Target, SCP-like protein from Teladorsagia circumcincta: MTDEIRNRALEAHNYRRSRLANGFVKNKNKKNLPKASDMLGMIYSCEMENTAMASAKRCSIRQDPTLPPDVQENHYLVPKDSTSQTSEQALITAIKHWWSQIRETGGIGHGVTFTSYNLGKPIEWFTRMAWATTQYVGCAATPCGSNLWGVVCHYKPGGNILGEHLYKKGDPCTACPPSYQCTERKLCSPA
Starting binder, an antibody Fv with heavy chain (HC) and light chain (LC): VH: QVQLLESGGKLVKPGGSLRLSCAASGFTFSTYYMIWIRQAPGKGLEWISYIWSDENFPIYADSLMGRFTISRDNAKNSLYLQMNSLRTEDTAVYYCARRVYQFDLDGSASRVIDHWGQGTLVTVSS VL: DIVMTQSPLSLPVTPGEPASISCRSSQSLVDDDGDTLLEWYLQKPGQSPQLLIYLASKRASGVPDRFSGSGSGTDFTLKISRVEAEDAGVYYCMQSLDGQRTFGGGTKVEIK

Here is the predicted structure of the unmutated complex.
Amino acid sequence: MTDEIRNRALEAHNYRRSRLANGFVKNKNKKNLPKASDMLGMIYSCEMENTAMASAKRCSIRQDPTLPPDVQENHYLVPKDSTSQTSEQALITAIKHWWSQIRETGGIGHGVTFTSYNLGKPIEWFTRMAWATTQYVGCAATPCGSNLWGVVCHYKPGGNILGEHLYKKGDPCTACPPSYQCTERKLCSPA
Amino acid sequence: QVQLLESGGKLVKPGGSLRLSCAASGFTFSTYYMIWIRQAPGKGLEWISYIWSDENFPIYADSLMGRFTISRDNAKNSLYLQMNSLRTEDTAVYYCARRVYQFDLDGSASRVIDHWGQGTLVTVSS
Amino acid sequence: DIVMTQSPLSLPVTPGEPASISCRSSQSLVDDDGDTLLEWYLQKPGQSPQLLIYLASKRASGVPDRFSGSGSGTDFTLKISRVEAEDAGVYYCMQSLDGQRTFGGGTKVEIK
């Protein structure tokens, strides 16, 4: 991981969170999800990157079962099918894959609630990225043999809490936490 | 070499059931999304379903209304399609296919169907 | 579902001449990253389909450079600069933006 790749991963998350907060993200039914009033801008975390790297080195199609309760994980094994494919390309592919679940598999509607229907389904990858109160992200992409990339991102504080909303509905930034301010992208950021 | 080999297509009466199989070789089956696509005689391609690399998350064409079940066995490198309550309009060649990310040098990527099996013919007739 | 409309339905072509096939989608195929998720597949007589074009304009590995794709948004074109006998078959566009994957109705290219 380089600073360029770290910035690319952070930008990929915050761009998507901004589009969601502004009401531009469509679900599987082609309806825009409601605007978010409390969507935090994520901050890149070296601590989360280190735990993500440890998980990525497992080269598993399964989520790491040993994560702390307040940390969430997205994982993906990306085929390495060209000598020009880089760890950055693998990372962006995984992020795009995880976010696309809102249109591909669905399961989140206008209520923006994480329910038992969502448990153990690919929509969990989207909801981890979209969780308004998750502040820290760190990512890793590592070779898994000669033909795969292991890609992992870790999120803290973790979302996907059963029965809770992914975010508060409303105009962007109208419910930012105390001492937070609105960015140009309409995300809540510490002052 | 990537190979996909469908089997199990035969003549079945309306209302019957049939299970199709697809044997995969030449790649790490467990890391790829797999797809069923059909083609009625003289007609175009119709997507049926796909299933994730994980055995648990099938997605179906809305038009099938729960009559078909896609599954996979990663230990046996095999993809399956269970078809129930068969109708004459289900008569088609059924293709097994592999979905992969295709990358370009500018960093763009899409999910494409890069390999197709030979197909297996299902005929539903009284 | 996203409706994919192809034209013409049948296209007889003299060998060595150009061919042009149109595909239109009922909504934009551009994703959140700005990628256009439109593909072209060829099914030659008696064969399974094969990938020709992805991302609207990129040739798949092993596809001759006489094939080119263009278009953005909702209107797409596949061109063959000089049709050869082995290009005969049915050409399908497909969108991969939506979880409900949909194909165009096909364009049959016939060698006269």

Numbering runs sequentially along each chain, not by an antibody scheme. Every structure here was modelled, and every effect on binding is a computed judgement, drawn from how a structure prediction model rated the interface; nothing was measured.

The site on the target combined helices carrying R16, R19, T93, K96, H97 and E104, strands carrying Y76, L77, P79 and L148, and loops carrying K30, R62, K121 and P122. It was rich in positive charge, with greasy and aromatic patches between. In the starting model, LC D31, D33 and D35 formed salt bridges with target K96, while HC W52 covered H97, Q101, T105, P122 and W125. Each step below was tested against the incumbent, the best design up to that point.

## Step 1: HC W52G + Y101F + A109F + R111P

A change was made to the binder: W52G in CDR-H2, with Y101F, A109F and R111P in CDR-H3. The predicted outcome for binding was a decline, and the starting design stayed the incumbent. Before the swaps, W52 had its broad contact, Y101 lay against target T93, the backbone of A109 hydrogen-bonded to K96, and R111 hydrogen-bonded to H97. The model could not place any of the four new residues with confidence. Glycine has no side chain to replace the indole of W52, which may have contributed, but the four effects cannot be separated.

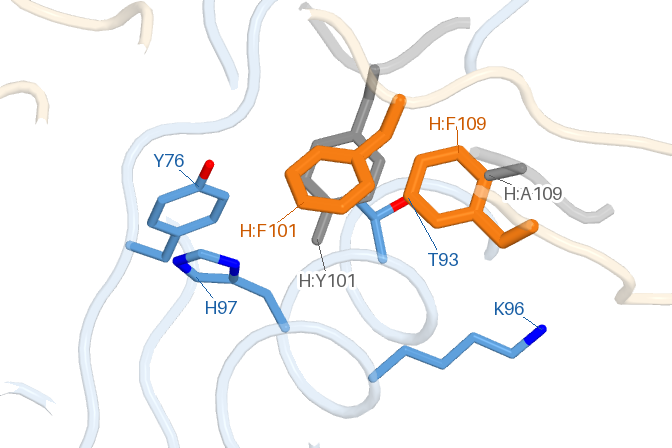
Close-up of HC Y101F and A109F with target residues Y76, T93, K96 and H97; the old side chains are gray, the new ones orange and the target's residues blue. Throughout, dashed lines are the polar contacts of just the one model drawn; a bond that most other predictions lack is treated as absent in the text.

## Step 2: LC D31E

Variant D31E, in CDR-L1, was scored against the target: no real change in predicted affinity. The incumbent was kept. D31 had formed a salt bridge with target K96, and E31 formed the same one. Elsewhere, HC F103 lost its contact with T93. The likely reason for the flat result is that both side chains carry the same negative charge, and the extra length of glutamate brought no new partner.

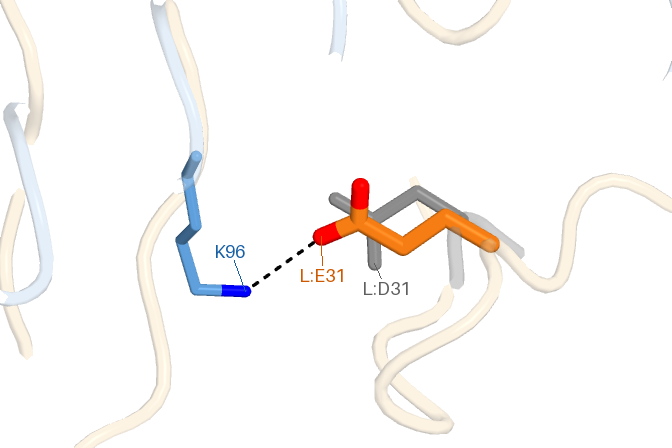
Close-up of LC D31E with target residue K96.

## Step 3: HC Q102K + A109L

The outcome of Q102K + A109L, both in CDR-H3, for engagement of the target was a large predicted improvement, and the pair became the incumbent. A109 had offered only a backbone hydrogen bond to target K96; L109 laid its side chain against T93 and K96. Neither Q102 nor K102 held a steady contact. Around them, Y101 gained a hydrogen bond to H97, while R111 left H97 for E104. The larger nonpolar side chain of leucine probably covered more of the target than alanine could, though the two swaps were not tested apart.

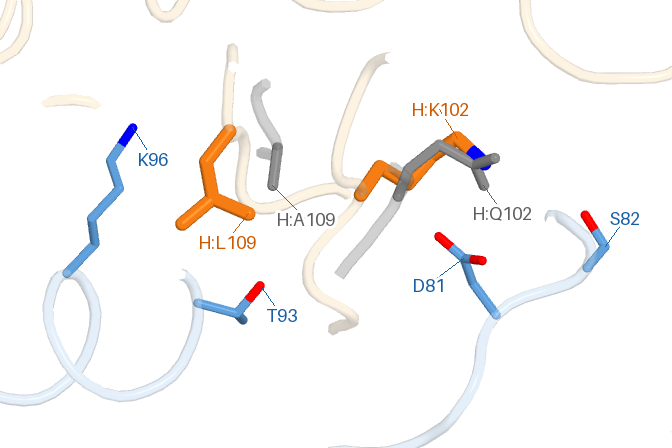
Close-up of HC A109L and Q102K with target residues D81, S82, T93 and K96.

## Step 4: HC D54E + LC R101K

What D54E in CDR-H2 and R101K in CDR-L3 did, basically, was boost predicted binding, and both were carried forward. D54 had no steady partner. E54 rested against target I61 and formed a salt bridge with R62, perhaps because glutamate is one carbon longer. K101 kept the salt bridge to E104 that R101 had made, as expected from its equal charge. Y101 also gained contact with Y76, and LC D31 a salt bridge with K96. The new contacts point to E54, but the pair was scored together.

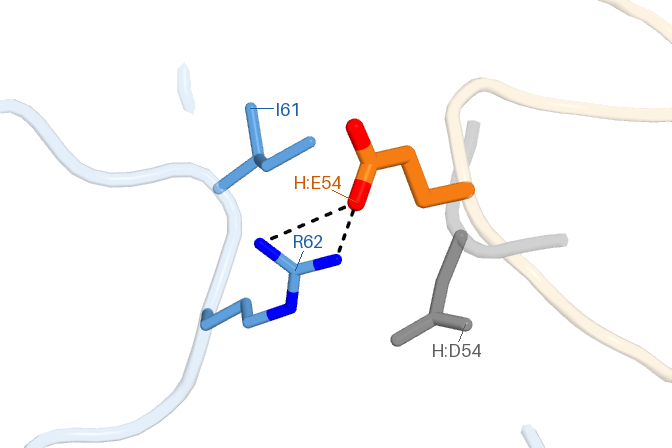
Close-up of HC D54E with target residues I61 and R62.

## Step 5: HC Y32K + Y50I

A change was made to the binder: Y32K in CDR-H1 and Y50I in CDR-H2. The predicted outcome for binding was a steep decline, so the incumbent stood. Y32 had lain against target P79, and Y50 had hydrogen-bonded to E104. Neither replacement could be placed reliably. Isoleucine cannot make a side-chain hydrogen bond, and lysine swaps an aromatic ring for a charged chain beside a proline; either could have hurt, and the step does not say which did.

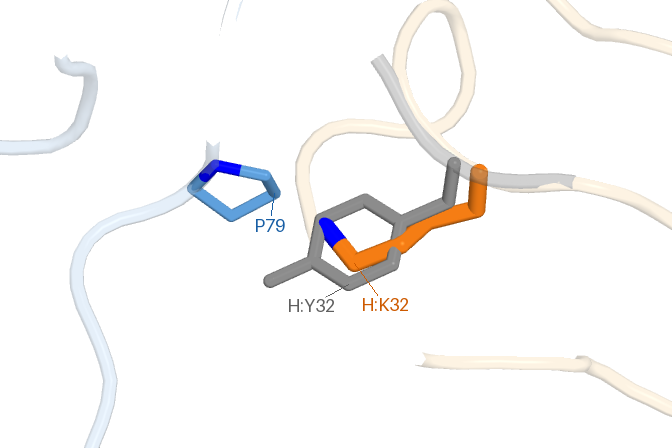
Close-up of HC Y32K with target residue P79.

## Step 6: HC T31E + E54D + Y101F + L109F

Variant T31E + E54D + Y101F + L109F, spread over all three HC CDRs, was scored against the target: a large loss in predicted affinity. None of it was kept. In the incumbent, T31 touched target L77 and L148, E54 reached I61 and R62, Y101 contacted Y76, T93 and H97 with a hydrogen bond to H97, and L109 covered T93 and K96. The new residues had no dependable positions. One plausible factor is the charge that T31E set beside two leucines, but four swaps moved at once.

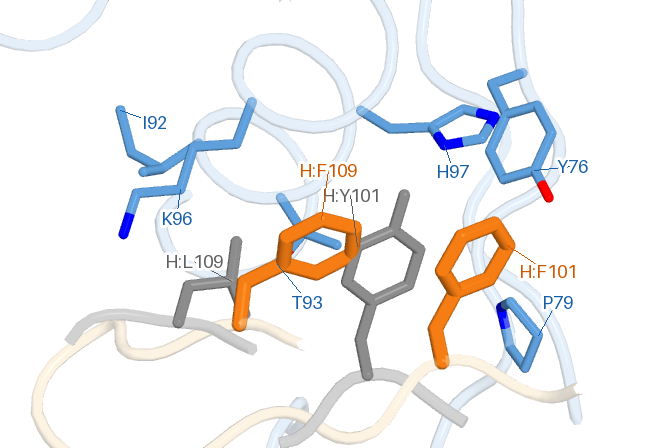
Close-up of HC Y101F and L109F with target residues Y76, P79, I92, T93, K96 and H97.

## Step 7: HC T31V

The outcome of T31V, in CDR-H1, for engagement of the target was a predicted improvement, and V31 joined the incumbent. Here a single swap carried the result. T31 and V31 touched the same target residues, L77 and L148. Valine is close to threonine in size but has no hydroxyl, so it probably suited this greasy patch better. Nearby, W52 gained contact with H97, and E54 exchanged its salt bridge with R62 for a hydrogen bond to H75.

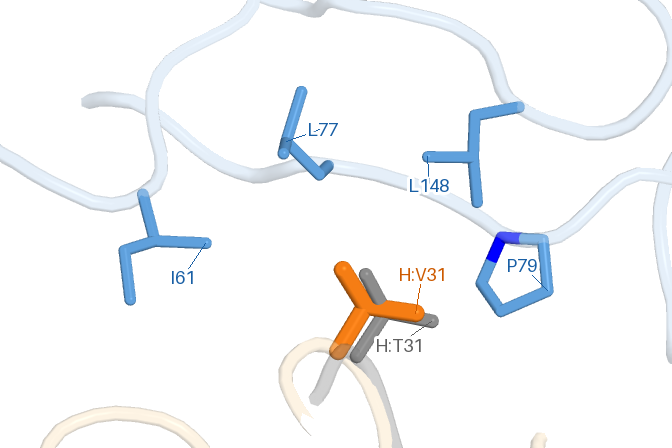
Close-up of HC T31V with target residues I61, L77, P79 and L148.

## Step 8: HC Y33H + F57Y + V100L + LC L97Y

What Y33H in CDR-H1, F57Y in CDR-H2, V100L in CDR-H3 and L97Y in CDR-L3 did, basically, was raise predicted binding, and all four were carried forward. Y33 had no steady contact, while H33 met target Y76. Y57 kept the contacts of F57 with T105, K121 and P122. V100 had touched nothing steadily; L100, with its longer nonpolar chain, reached P79. Y97 stayed against R103 and added a backbone hydrogen bond to it. Which swap mattered most is unresolved.

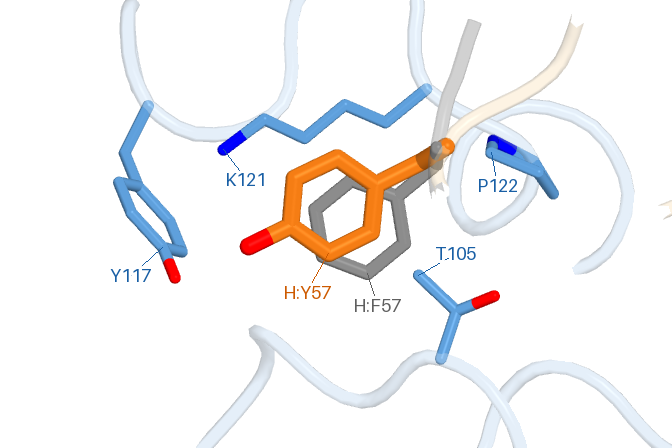
Close-up of HC F57Y with target residues T105, Y117, K121 and P122.

## Step 9: HC H33L

A change was made to the binder: H33L in CDR-H1. The predicted outcome for binding was a decline, and H33 was retained. H33 had rested against target Y76; L33 had no steady contact. Leucine lacks histidine's polar aromatic ring, which may be what suited the tyrosine.

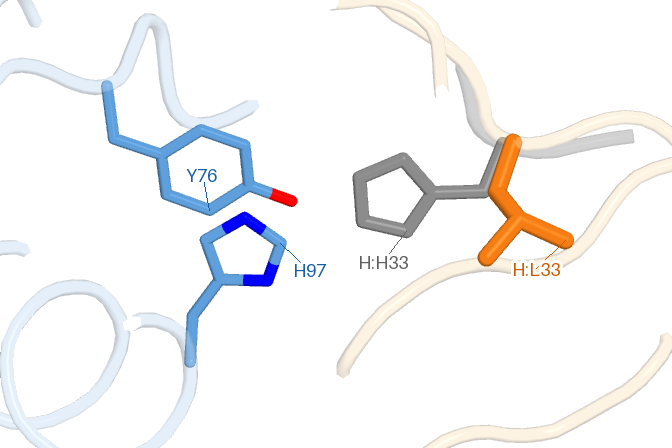
Close-up of HC H33L with target residues Y76 and H97.

## Step 10: HC Y32T + LC D32V

Variant HC Y32T (CDR-H1) + LC D32V (CDR-L1) was scored against the target: about the same predicted affinity. The incumbent did not move. Y32 had lain against target P79, and T32 lost that contact. LC D32 had a salt bridge with R19; V32, being uncharged, could not keep it, but it still touched R19 and held the backbone hydrogen bond to Y15. Those surviving contacts may have softened the loss, though offsetting effects are also possible.

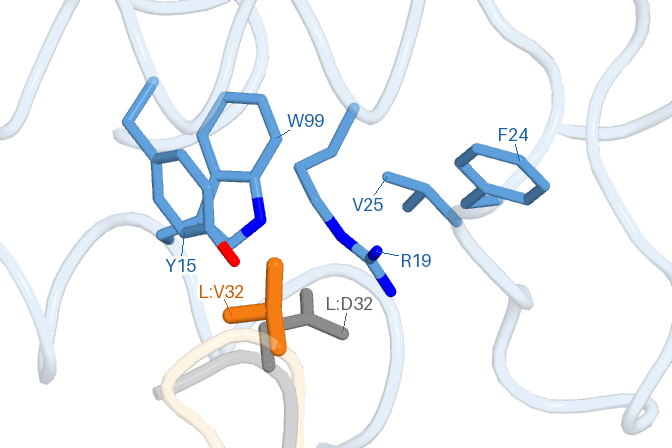
Close-up of LC D32V with target residues Y15, R19, F24, V25 and W99.

## Step 11: HC I59L

The outcome of I59L, in CDR-H2, for engagement of the target was no clear predicted change, and I59 stayed. I59 had rested against target T105. L59 only grazed K28, E104 and T105. The two side chains are equally nonpolar and the same size, which probably explains the small effect.

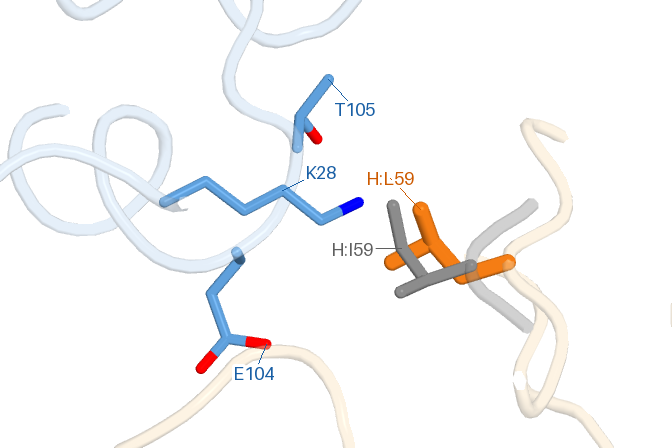
Close-up of HC I59L with target residues K28, E104 and T105.

## Step 12: HC Y32F + E55L + P58A + D104A

What Y32F in CDR-H1, E55L and P58A in CDR-H2, and D104A in CDR-H3 did, basically, was improve predicted binding, and the set became the incumbent. F32 kept the contact of Y32 with target P79. E55 had no steady partner, whereas L55 settled against K121, P122 and W125, where a nonpolar side chain plausibly fits better than a charged one. Positions 58 and 104 had no steady contact before or after. W52 shifted toward T105 and W125, away from H97 and Q101, and H33 lost Y76. The contacts favor L55 as a contributor without proving it.

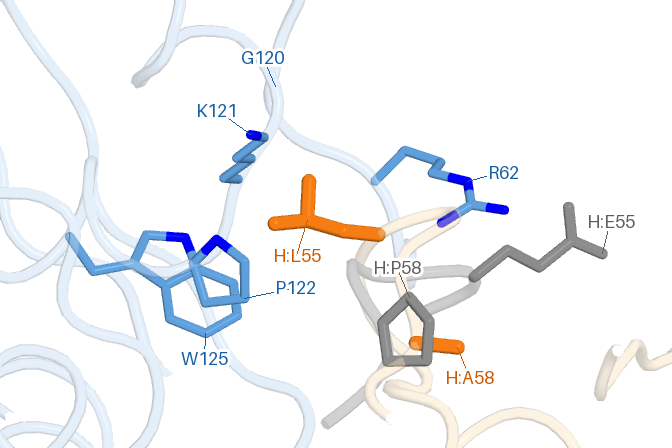
Close-up of HC E55L and P58A with target residues R62, G120, K121, P122 and W125.

## Step 13: HC V31I + F32Y + Y101K + LC Q27L

A change was made to the binder: V31I and F32Y in CDR-H1, Y101K in CDR-H3, and Q27L in CDR-L1. The predicted outcome for binding was a severe decline, and the incumbent was unchanged. Oddly, all four new residues kept the target contacts of the old ones: I31 with L77, P79 and L148; Y32 with P79; K101 with Y76, T93 and H97; L27 with K30. Elsewhere, L100 lost P79, K102 lost a salt bridge with D81, and L109 lost its backbone hydrogen bond to K96, while R99, R111 and LC D33 gained contacts. This mixed picture does not explain so large a drop.

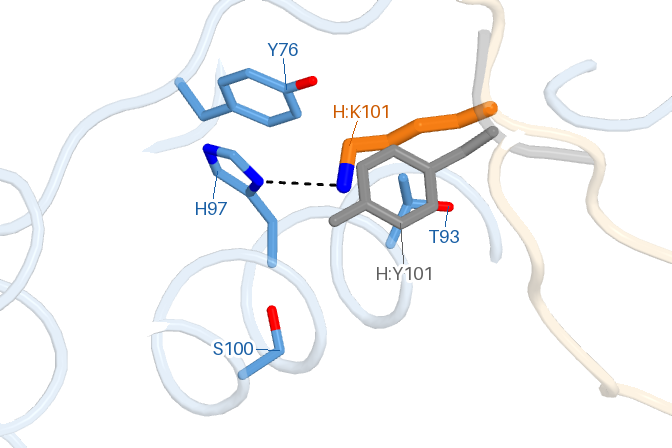
Close-up of HC Y101K with target residues Y76, T93, H97 and S100.

## Step 14: HC W52M + Y101W

Variant W52M (CDR-H2) + Y101W (CDR-H3) was scored against the target: essentially level in predicted affinity. The incumbent held. M52 kept target P122 and W125 but lost T105. W101 kept Y76, T93 and H97, gained K96 and lost the hydrogen bond to H97. Both replacements are large and mostly nonpolar, which may be why the contact surface largely survived.

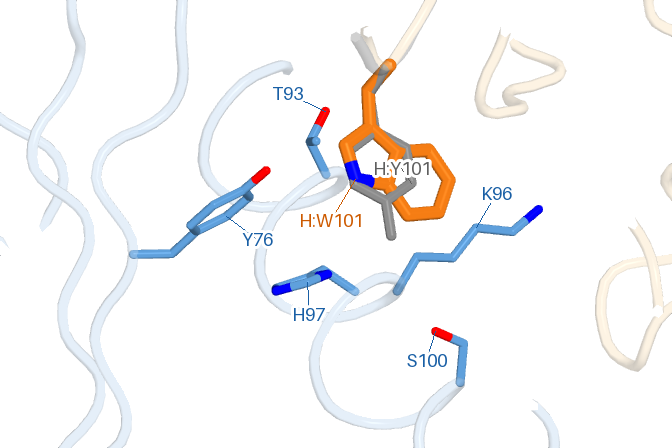
Close-up of HC Y101W with target residues Y76, T93, K96, H97 and S100.

## The final design

The incumbent from step 12 finished as the best design, predicted to bind far better than the start: VH: QVQLLESGGKLVKPGGSLRLSCAASGFTFSVFHMIWIRQAPGKGLEWISYIWSELNYAIYADSLMGRFTISRDNAKNSLYLQMNSLRTEDTAVYYCARRLYKFALDGSLSRVIDHWGQGTLVTVSS VL: DIVMTQSPLSLPVTPGEPASISCRSSQSLVDDDGDTLLEWYLQKPGQSPQLLIYLASKRASGVPDRFSGSGSGTDFTLKISRVEAEDAGVYYCMQSYDGQKTFGGGTKVEIK

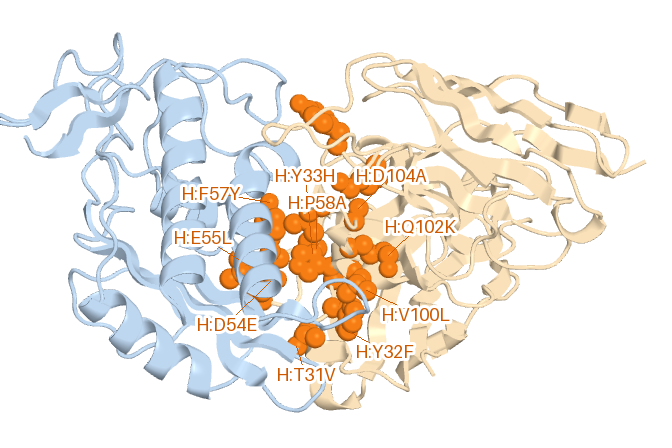
The whole final complex, with the target pale blue, the binder pale orange, and the side chains that differ from the start shown as orange spheres.

## What this target wants from a binder

The predictions favor a nonpolar HC edge. At position 31, valine beat threonine on its own, facing L77, P79 and L148; glutamate there appeared only in a group that failed badly. Position 32 can be aromatic against P79, although threonine was tolerated in a pair. In CDR-H2, the model favors a large side chain at 52 and leucine at 55 over T105, K121, P122 and W125, with glutamate at 54 near R62.

In CDR-H3, leucine at 109 looks best over T93 and K96; phenylalanine there sat in two losing groups, so bulk alone is not the goal. Position 101 favors tyrosine, with tryptophan a possible substitute, while phenylalanine and lysine came only in losing groups. Histidine at 33 outdid leucine directly.

On the light chain, the predictions favor keeping acids at 31, 33, 35 and 98 to meet K96, R16 and K30. Only position 31 was tested, and there either acid served. The things to avoid are charge against the leucine patch and, more tentatively, lost bulk at 52. Step 13 adds a caution: preserved contacts do not guarantee a preserved prediction.